# Side-chain substitutions in a minibinder against Protein Churchill

A binder at this site on Protein Churchill, from Neocallimastigaceae, faces a chemically mixed surface made largely of loops. Hydroxyls, lysines and exposed backbone lie beside nonpolar side chains, so the binder must cover hydrophobic surface while replacing the hydrogen bonds that polar groups make with water. All structures and binding effects described here come from computation, and none has been measured.

Target sequence: MCQECVIEVSPDRGNITVESGFYPLNMKKCKNCQTFSTPKTTDYVNDETEDSTSITITYNHTCSKCNHLIASHEYTYQLNDGYHEYTMNCDLCGMGEANVSVLPVDPKKILESYS

Starting minibinder, 94 residues: QLSSFQMAEKGIQEIEDLYESGDPGARKKVEELVSKYKDAQFLFNIFMNIVLYFSRVGDKDNLDFIISKMRERLKDSSKKEDAEKYIAKILAQQ

Backbone model:
Amino acid sequence: MCQECVIEVSPDRGNITVESGFYPLNMKKCKNCQTFSTPKTTDYVNDETEDSTSITITYNHTCSKCNHLIASHEYTYQLNDGYHEYTMNCDLCGMGEANVSVLPVDPKKILESYS
Amino acid sequence: QLSSFQMAEKGIQEIEDLYESGDPGARKKVEELVSKYKDAQFLFNIFMNIVLYFSRVGDKDNLDFIISKMRERLKDSSKKEDAEKYIAKILAQQ
Repeated sequence: MCQECVIEVSPDRGNITVESGFYPLNMKKCKNCQTFSTPKTTDYVNDETEDSTSITITYNHTCSKCNHLIASHEYTYQLNDGYHEYTMNCDLCGMGEANVSVLPVDPKKILESYS
Repeated sequence: QLSSFQMAEKGIQEIEDLYESGDPGARKKVEELVSKYKDAQFLFNIFMNIVLYFSRVGDKDNLDFIISKMRERLKDSSKKEDAEKYIAKILAQQ
């Protein structure tokens, strides 16, 4: 990965995850060839279980001019115990995590309001 | 196998290549690329990349052109507010 190609390595994105593409405002430039050209996606893999309850997507952000590796990107989805769970780990796009209840009203948030 | 956005990446790279070579066709290529797609989230991602590129290279005339196209294309879509937030961030960095 190219730490000098980004403004901040693996910034905390809170609840934001990126499945494909990249988080645009963290790109600086390719340190190898100095281009501002938009990076391309290479080595894209989508591993989904047959019941679609788990998805892992990995790819690389690669310089479109010189093929310099900028960052590796991992996005995951899992249906677990009534929640859609999302994660992102990428030095360019950042670290993100979200949990979304399958129910219209999140049972955990109801319990938190009673404490 | 290529994702839908990977296919659009080639169009974005062509626009950037035309611009860098001094070819006056870069703006026409933007029009051609964005006309191929209808999905608002997908168009938003395409526009974000092109806007960022021209912001980073410091070309204000082309930046203003792309921002105008982004606003026009997304004004009646679910991405209108996201587009304005993104444009505001880009312009604040100028």

Each candidate is made from the current lead, initially the starting design, and is compared with it. Substitutions are always in the binder, and the contact partners named are always in the target.

## Helix 3 beside target Phe36

The first candidate carries R56S. Binder Arg56 packs against target Phe36 and hydrogen-bonds to the backbone of Met27. Relative to the current lead, R56S is predicted to bind far worse. No reliable bound arrangement emerges, so the contacts of serine are unknown. It may simply be too small to cover the aromatic ring.

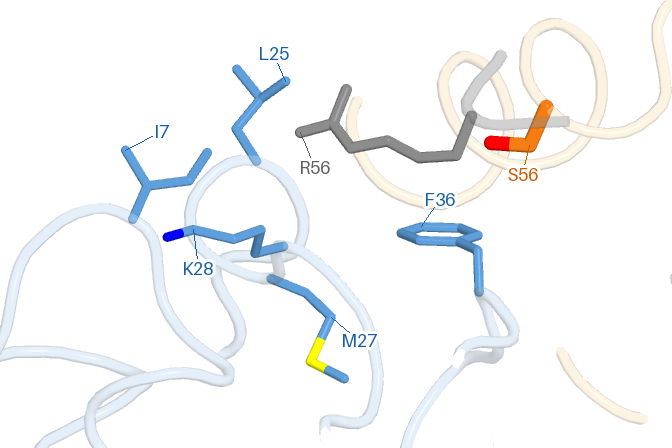
R56S near target Met27, Lys28 and Phe36, with the old side chain in gray, the new one in orange and target residues in blue. Throughout, dashed lines are the polar contacts of just the one model drawn; the text counts only contacts that most of the models share.

## Helix 1 along target Ser37 to Thr41, with helices 3 and 5

E16M is paired with L52K. Binder Glu16 lies against target Ser37 and Thr38 and hydrogen-bonds to both the side chain and backbone of Thr38, while binder Leu52 rests on Pro24. When the pair is introduced, predicted binding is greatly weakened, and the binder cannot be placed with confidence. Methionine lacks the carboxylate oxygens, and lysine brings charge to a nonpolar contact. Either could be responsible.

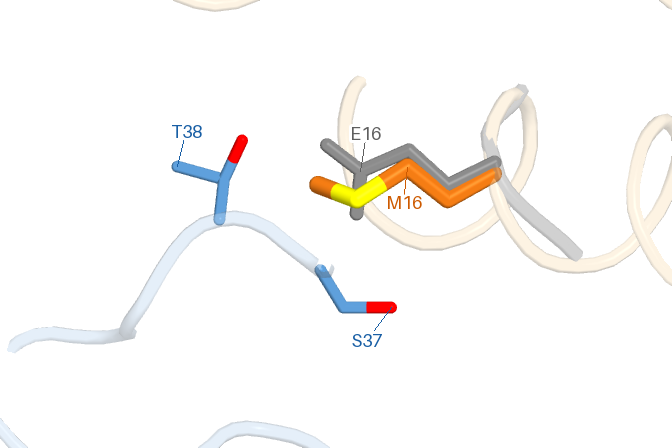
E16M beside target Ser37 and Thr38, with the variant overlaid on the lead's pose.

Another candidate combines E9T and Y86D. Binder Glu9 packs against target Lys40 and hydrogen-bonds to the backbone and hydroxyl of Thr41. Binder Tyr86, on helix 5, covers Leu25. The predicted outcome is a large loss of affinity, with no dependable model of the complex. Threonine may not reach Thr41, and aspartate is a poor partner for leucine, but the two effects cannot be separated.

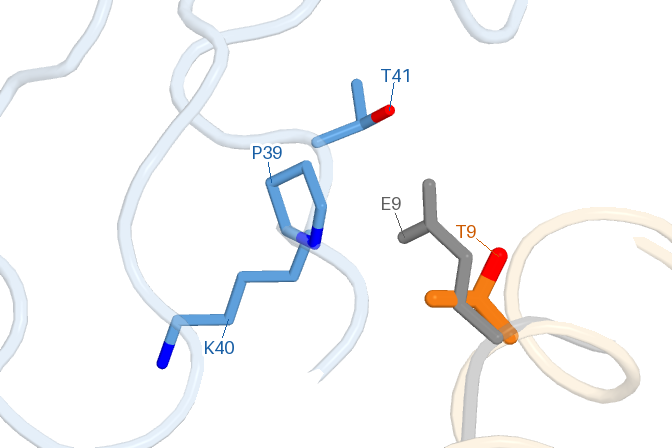
E9T near target Pro39, Lys40 and Thr41, with the variant overlaid on the lead's pose.

E16H alone replaces the glutamate that bonds to target Thr38. It sharply weakens predicted binding, and the binder's position becomes uncertain. This single substitution shows that position 16 is sensitive in its own right. A likely reason is that an imidazole cannot reproduce the reach and paired acceptor oxygens of glutamate.

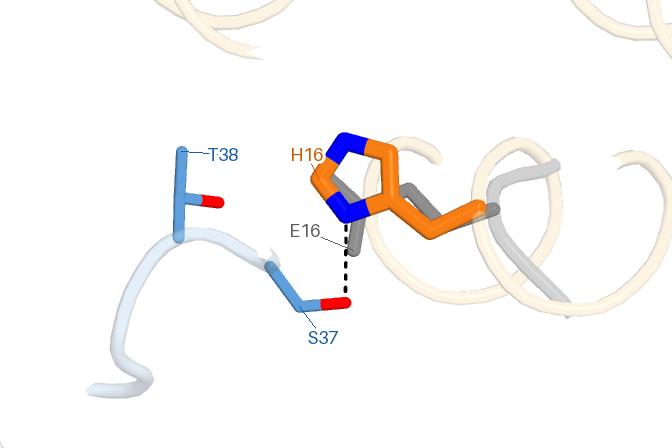
E16H beside target Ser37 and Thr38.

E16D shortens the same side chain, and the accompanying M48P replaces a binder methionine that lies on target Pro24. This variant is expected to bind much less tightly than the current lead. Again, no trustworthy pose is found. Aspartate may fall short of Thr38, but proline could also disrupt helix 3, so this is not a clean test of side-chain length.

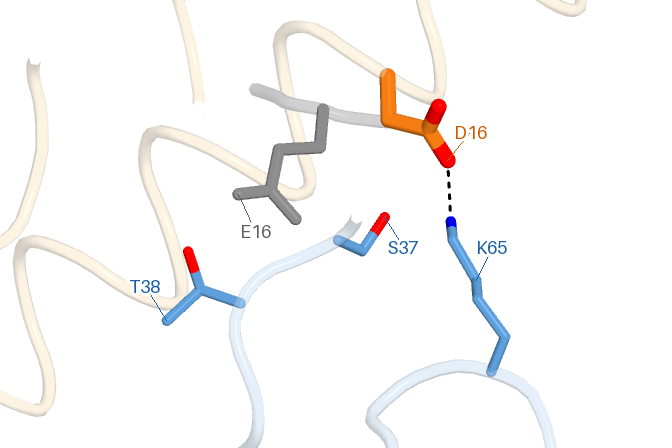
E16D near target Ser37, Thr38 and Lys65, with the variant overlaid on the lead's pose.

E9M by itself removes the carboxylate that bonds to target Thr41 beside Lys40. Compared with the current lead, it is predicted to bind worse. Met9 only grazes Thr38, and a new hydrogen bond from binder Gln6 to Thr41 apparently does not compensate. Methionine has about the length of glutamate, which suggests that the polar end matters here.

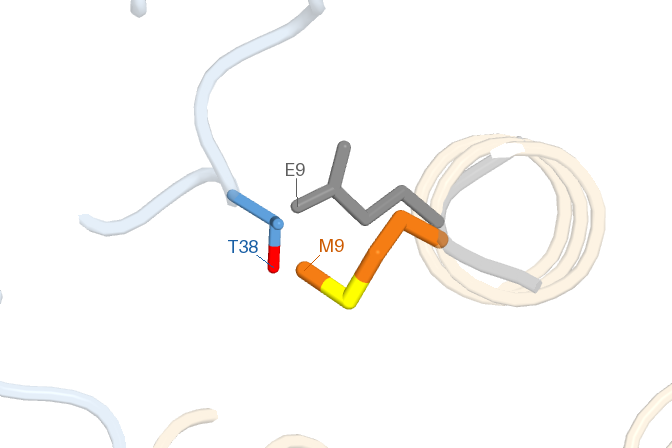
E9M near target Thr38, with the lead overlaid on the variant's pose.

Q13H changes a binder glutamine that packs against target Ser64. With this substitution, predicted binding improves. His13 keeps the Ser64 contact, adds packing against Thr38 and Lys40, and hydrogen-bonds to the Thr38 backbone. A hydrogen bond to target Ser37 also passes from binder Glu20 to Glu16. The ring probably helps by offering both a flat packing face and a polar nitrogen. Q13H is carried forward in the new lead.

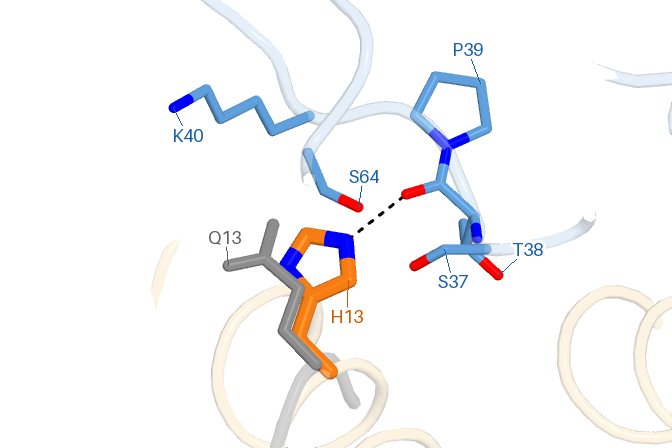
Q13H among target Thr38, Lys40 and Ser64.

## Helix 3 over target Phe22, Pro24 and Phe36, with helix 1

N49M and L52W are introduced together. In the current lead, binder Asn49 touches target Thr38, and binder Leu52 touches Pro24. The prediction is a large gain of affinity. Met49 lies against both Phe22 and Thr38, while Trp52 spans Pro24, Met27, Phe36 and Thr38 and hydrogen-bonds to the Pro24 backbone.

Elsewhere, binder Ser3 gains a contact with target Tyr44, and binder Phe5 with Ser20. Binder Ile12 and His13 lose their packing on Thr38, although His13 gains a hydrogen bond to its side chain. The larger side chains plausibly fill a mostly nonpolar patch, with the indole NH satisfying a backbone carbonyl. Neither substitution can be credited alone, and both join Q13H in the lead.

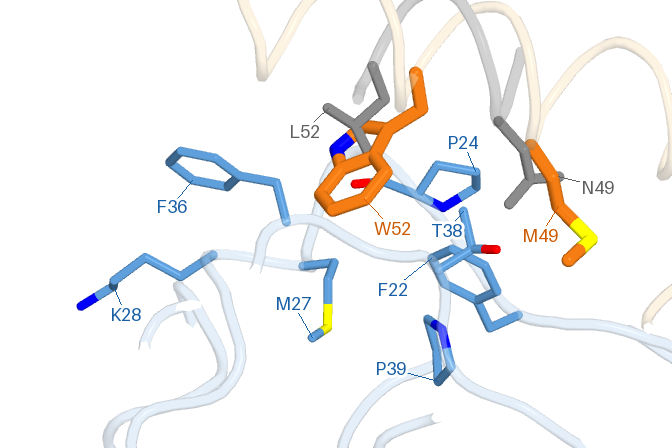
L52W and N49M among target Phe22, Pro24, Met27, Phe36 and Thr38.

R56I replaces the binder arginine, which now bonds to the backbone of target Lys28 and still packs against Phe36. It has essentially no effect on predicted binding. Ile56 keeps the Phe36 contact without the hydrogen bond, and binder Val57 loses its own contact with that ring. Taken with R56S, this suggests that covering Phe36 matters more than charge, although the two were tested in different leads. Arg56 is retained.

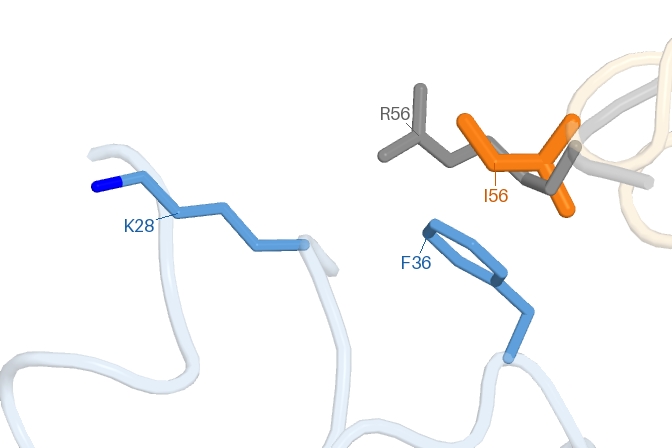
R56I beside target Lys28 and Phe36.

D17E is combined with W52F. Binder Asp17 forms a salt bridge with target Lys65, and Trp52 makes the broad contact from Pro24 to Phe36 and Thr38. The variant is expected to bind less tightly than the current lead. Glu17 hardly meets Lys65, and Phe52 lies on Leu25 and Met27 with no backbone hydrogen bond. Binder Ser3 leaves Tyr44, and binder His13 trades a hydrogen bond to Thr38 for packing. Both substitutions preserve chemical class but lose specific interactions, so either may contribute.

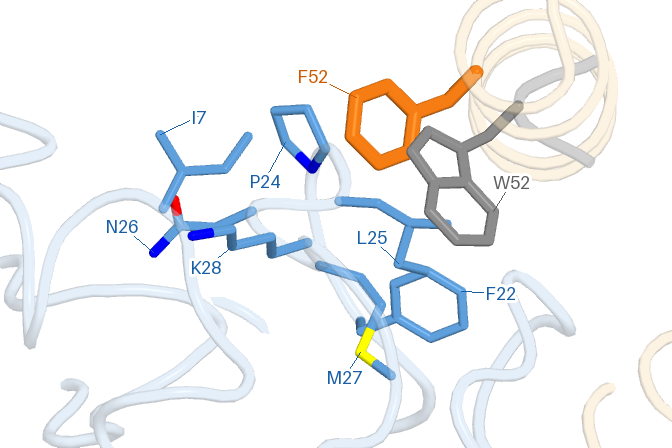
W52F near target Pro24, Leu25 and Met27.

M49Q and W52L alter the binder methionine on target Phe22 and Thr38 and the tryptophan centered beside Pro24. Relative to the current lead, this candidate is predicted to bind far worse. Gln49 keeps only Phe22, and Leu52 only Pro24. Binder Gln6 and Asn45 also lose hydrogen bonds to the backbones of target Thr41 and Ser20, respectively. Reduced coverage of the nonpolar patch is a likely cause, though each substitution's share is unknown.

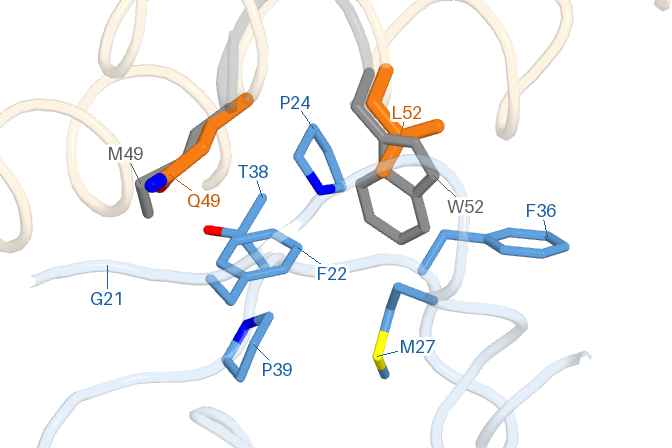
W52L and M49Q near target Phe22, Pro24, Met27, Phe36 and Thr38.

## Helices 1 and 3 around target Thr38 and Pro24

I12V trims a binder isoleucine that only brushes target Thr38. When it is introduced, computed binding is essentially unchanged. Val12 makes the same marginal contact, so the missing carbon probably contributes little to the interface. The lead keeps Ile12.

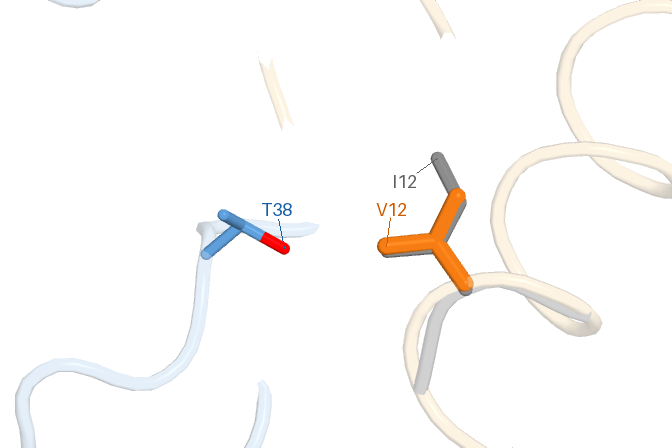
I12V beside target Thr38.

E16Y is paired with W52I. Binder Glu16 now hydrogen-bonds to both target Ser37 and Thr38, and Trp52 covers Pro24, Met27, Phe36 and Thr38. A large loss of affinity is predicted. Tyr16 has no stable partner, Ile52 scarcely reaches Pro24, and the binder shifts. Binder Glu9 finds target Tyr23 and binder Met49 meets Pro24, but binder Ser3 and Phe5 lose their contacts with Tyr44, Ser20 and Gly21. Removing a polar and a nonpolar anchor together may explain the movement.

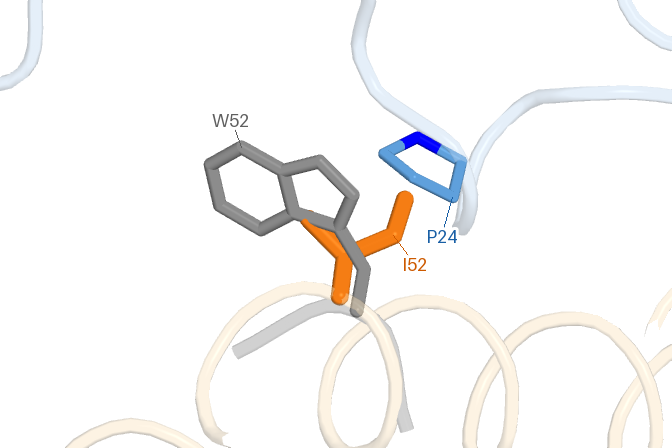
W52I near target Pro24, with the lead overlaid on the variant's pose.

E9D and M49K change the binder glutamate on target Lys40 and Thr41 and the methionine on Phe22 and Thr38. Together they greatly weaken modelled binding. Asp9 makes only a faint contact with Thr41, without the hydrogen bonds, and Lys49 retains Phe22 alone. Binder Phe5 moves from Gly21 toward Thr41 and Tyr44, while binder Ser3 and Gln6 lose packing. Aspartate appears too short, and lysine may be too polar for its surroundings, but neither is tested separately.

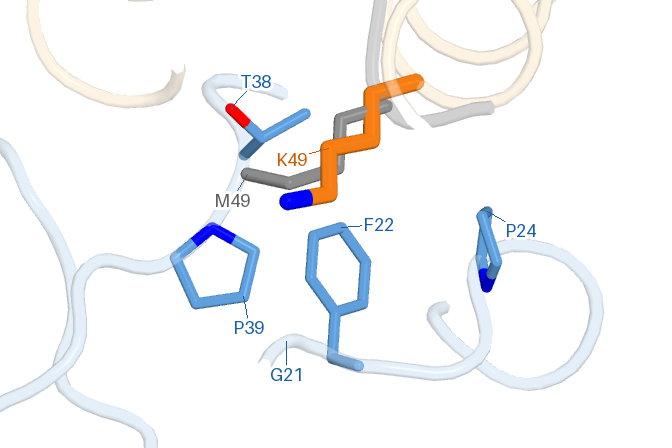
M49K near target Phe22, Pro24 and Thr38.

M48F replaces a binder methionine that, in this lead, only skims target Pro24. The variant is expected to bind far less tightly than the current lead. Phe48 does pack against Pro24, and binder Trp52 gains Leu25, but binder Ser3 and Phe5 lose Tyr44, Ser20 and Gly21. The rigid ring may displace the start of helix 1 from the target, although the contacts do not fully explain so large an effect.

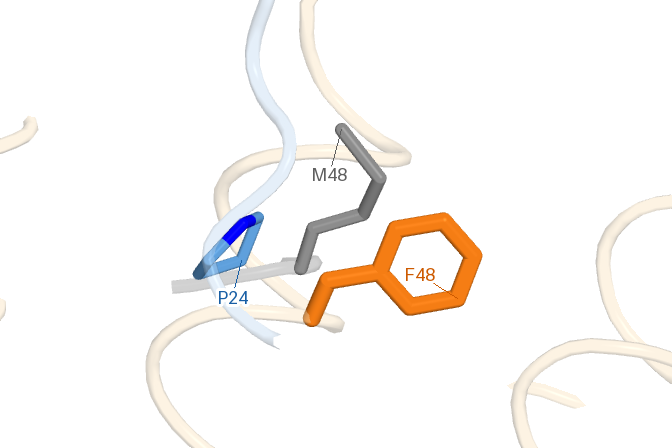
M48F beside target Pro24.

E16K and D17Y replace two binder acids, one bonded to target Ser37 and Thr38 and the other paired with Lys65. Against the current lead, this candidate is predicted to bind much worse, and it yields no credible bound structure. Lysine cannot accept the hydrogen bonds that glutamate does and may be repelled by Lys65, while tyrosine cannot form the salt bridge. Either change could contribute.

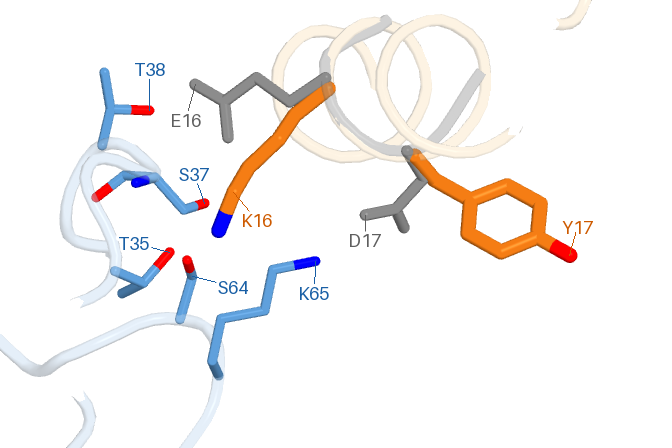
E16K and D17Y near target Ser37, Thr38 and Lys65, with the variant overlaid on the lead's pose.

## The assembled interface

The best design overall carries Q13H, N49M and L52W. It is predicted to bind far better than the starting design, and its interface is modelled with confidence.

Final sequence: QLSSFQMAEKGIHEIEDLYESGDPGARKKVEELVSKYKDAQFLFNIFMMIVWYFSRVGDKDNLDFIISKMRERLKDSSKKEDAEKYIAKILAQQ

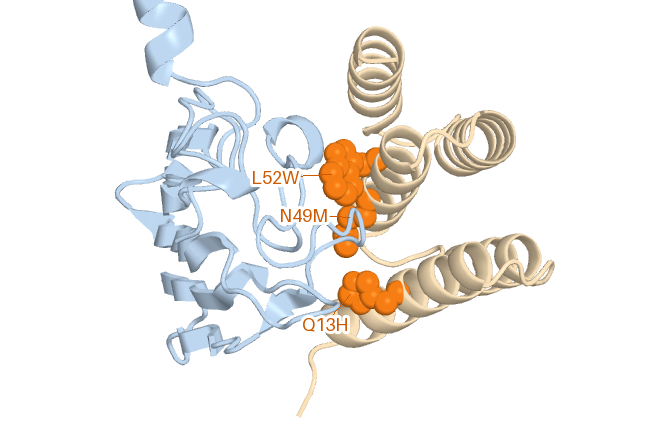
The final complex, with the target in pale blue, the binder in pale orange and side chains that differ from the start as orange spheres.

The predictions favor a polar face on binder helix 1. Glutamates at positions 9 and 16 reach the hydroxyls and backbone of target Ser37, Thr38 and Thr41, and every candidate that replaces either has lower predicted affinity. Histidine at 13 adds packing and hydrogen bonds at Thr38. Binder Asp17 and Glu20 complement target Lys65, though their individual contributions are untested.

On helix 3, the predictions favor methionine at 49 together with tryptophan at 52, covering target Phe22, Pro24, Met27, Phe36 and Thr38. Position 56 appears to need enough bulk to cover Phe36, which arginine or isoleucine supplies. Binder Tyr86, Lys89 and Ile90 complete the interface at target Leu25, while position 12 accepts isoleucine or valine.

The clearest substitutions to avoid, on these predictions, are methionine at 9, histidine at 16, phenylalanine at 48 and serine at 56. Paired substitutions also argue, less directly, against shortening the two key glutamates, putting proline in helix 3, or placing smaller or charged side chains on the nonpolar patch.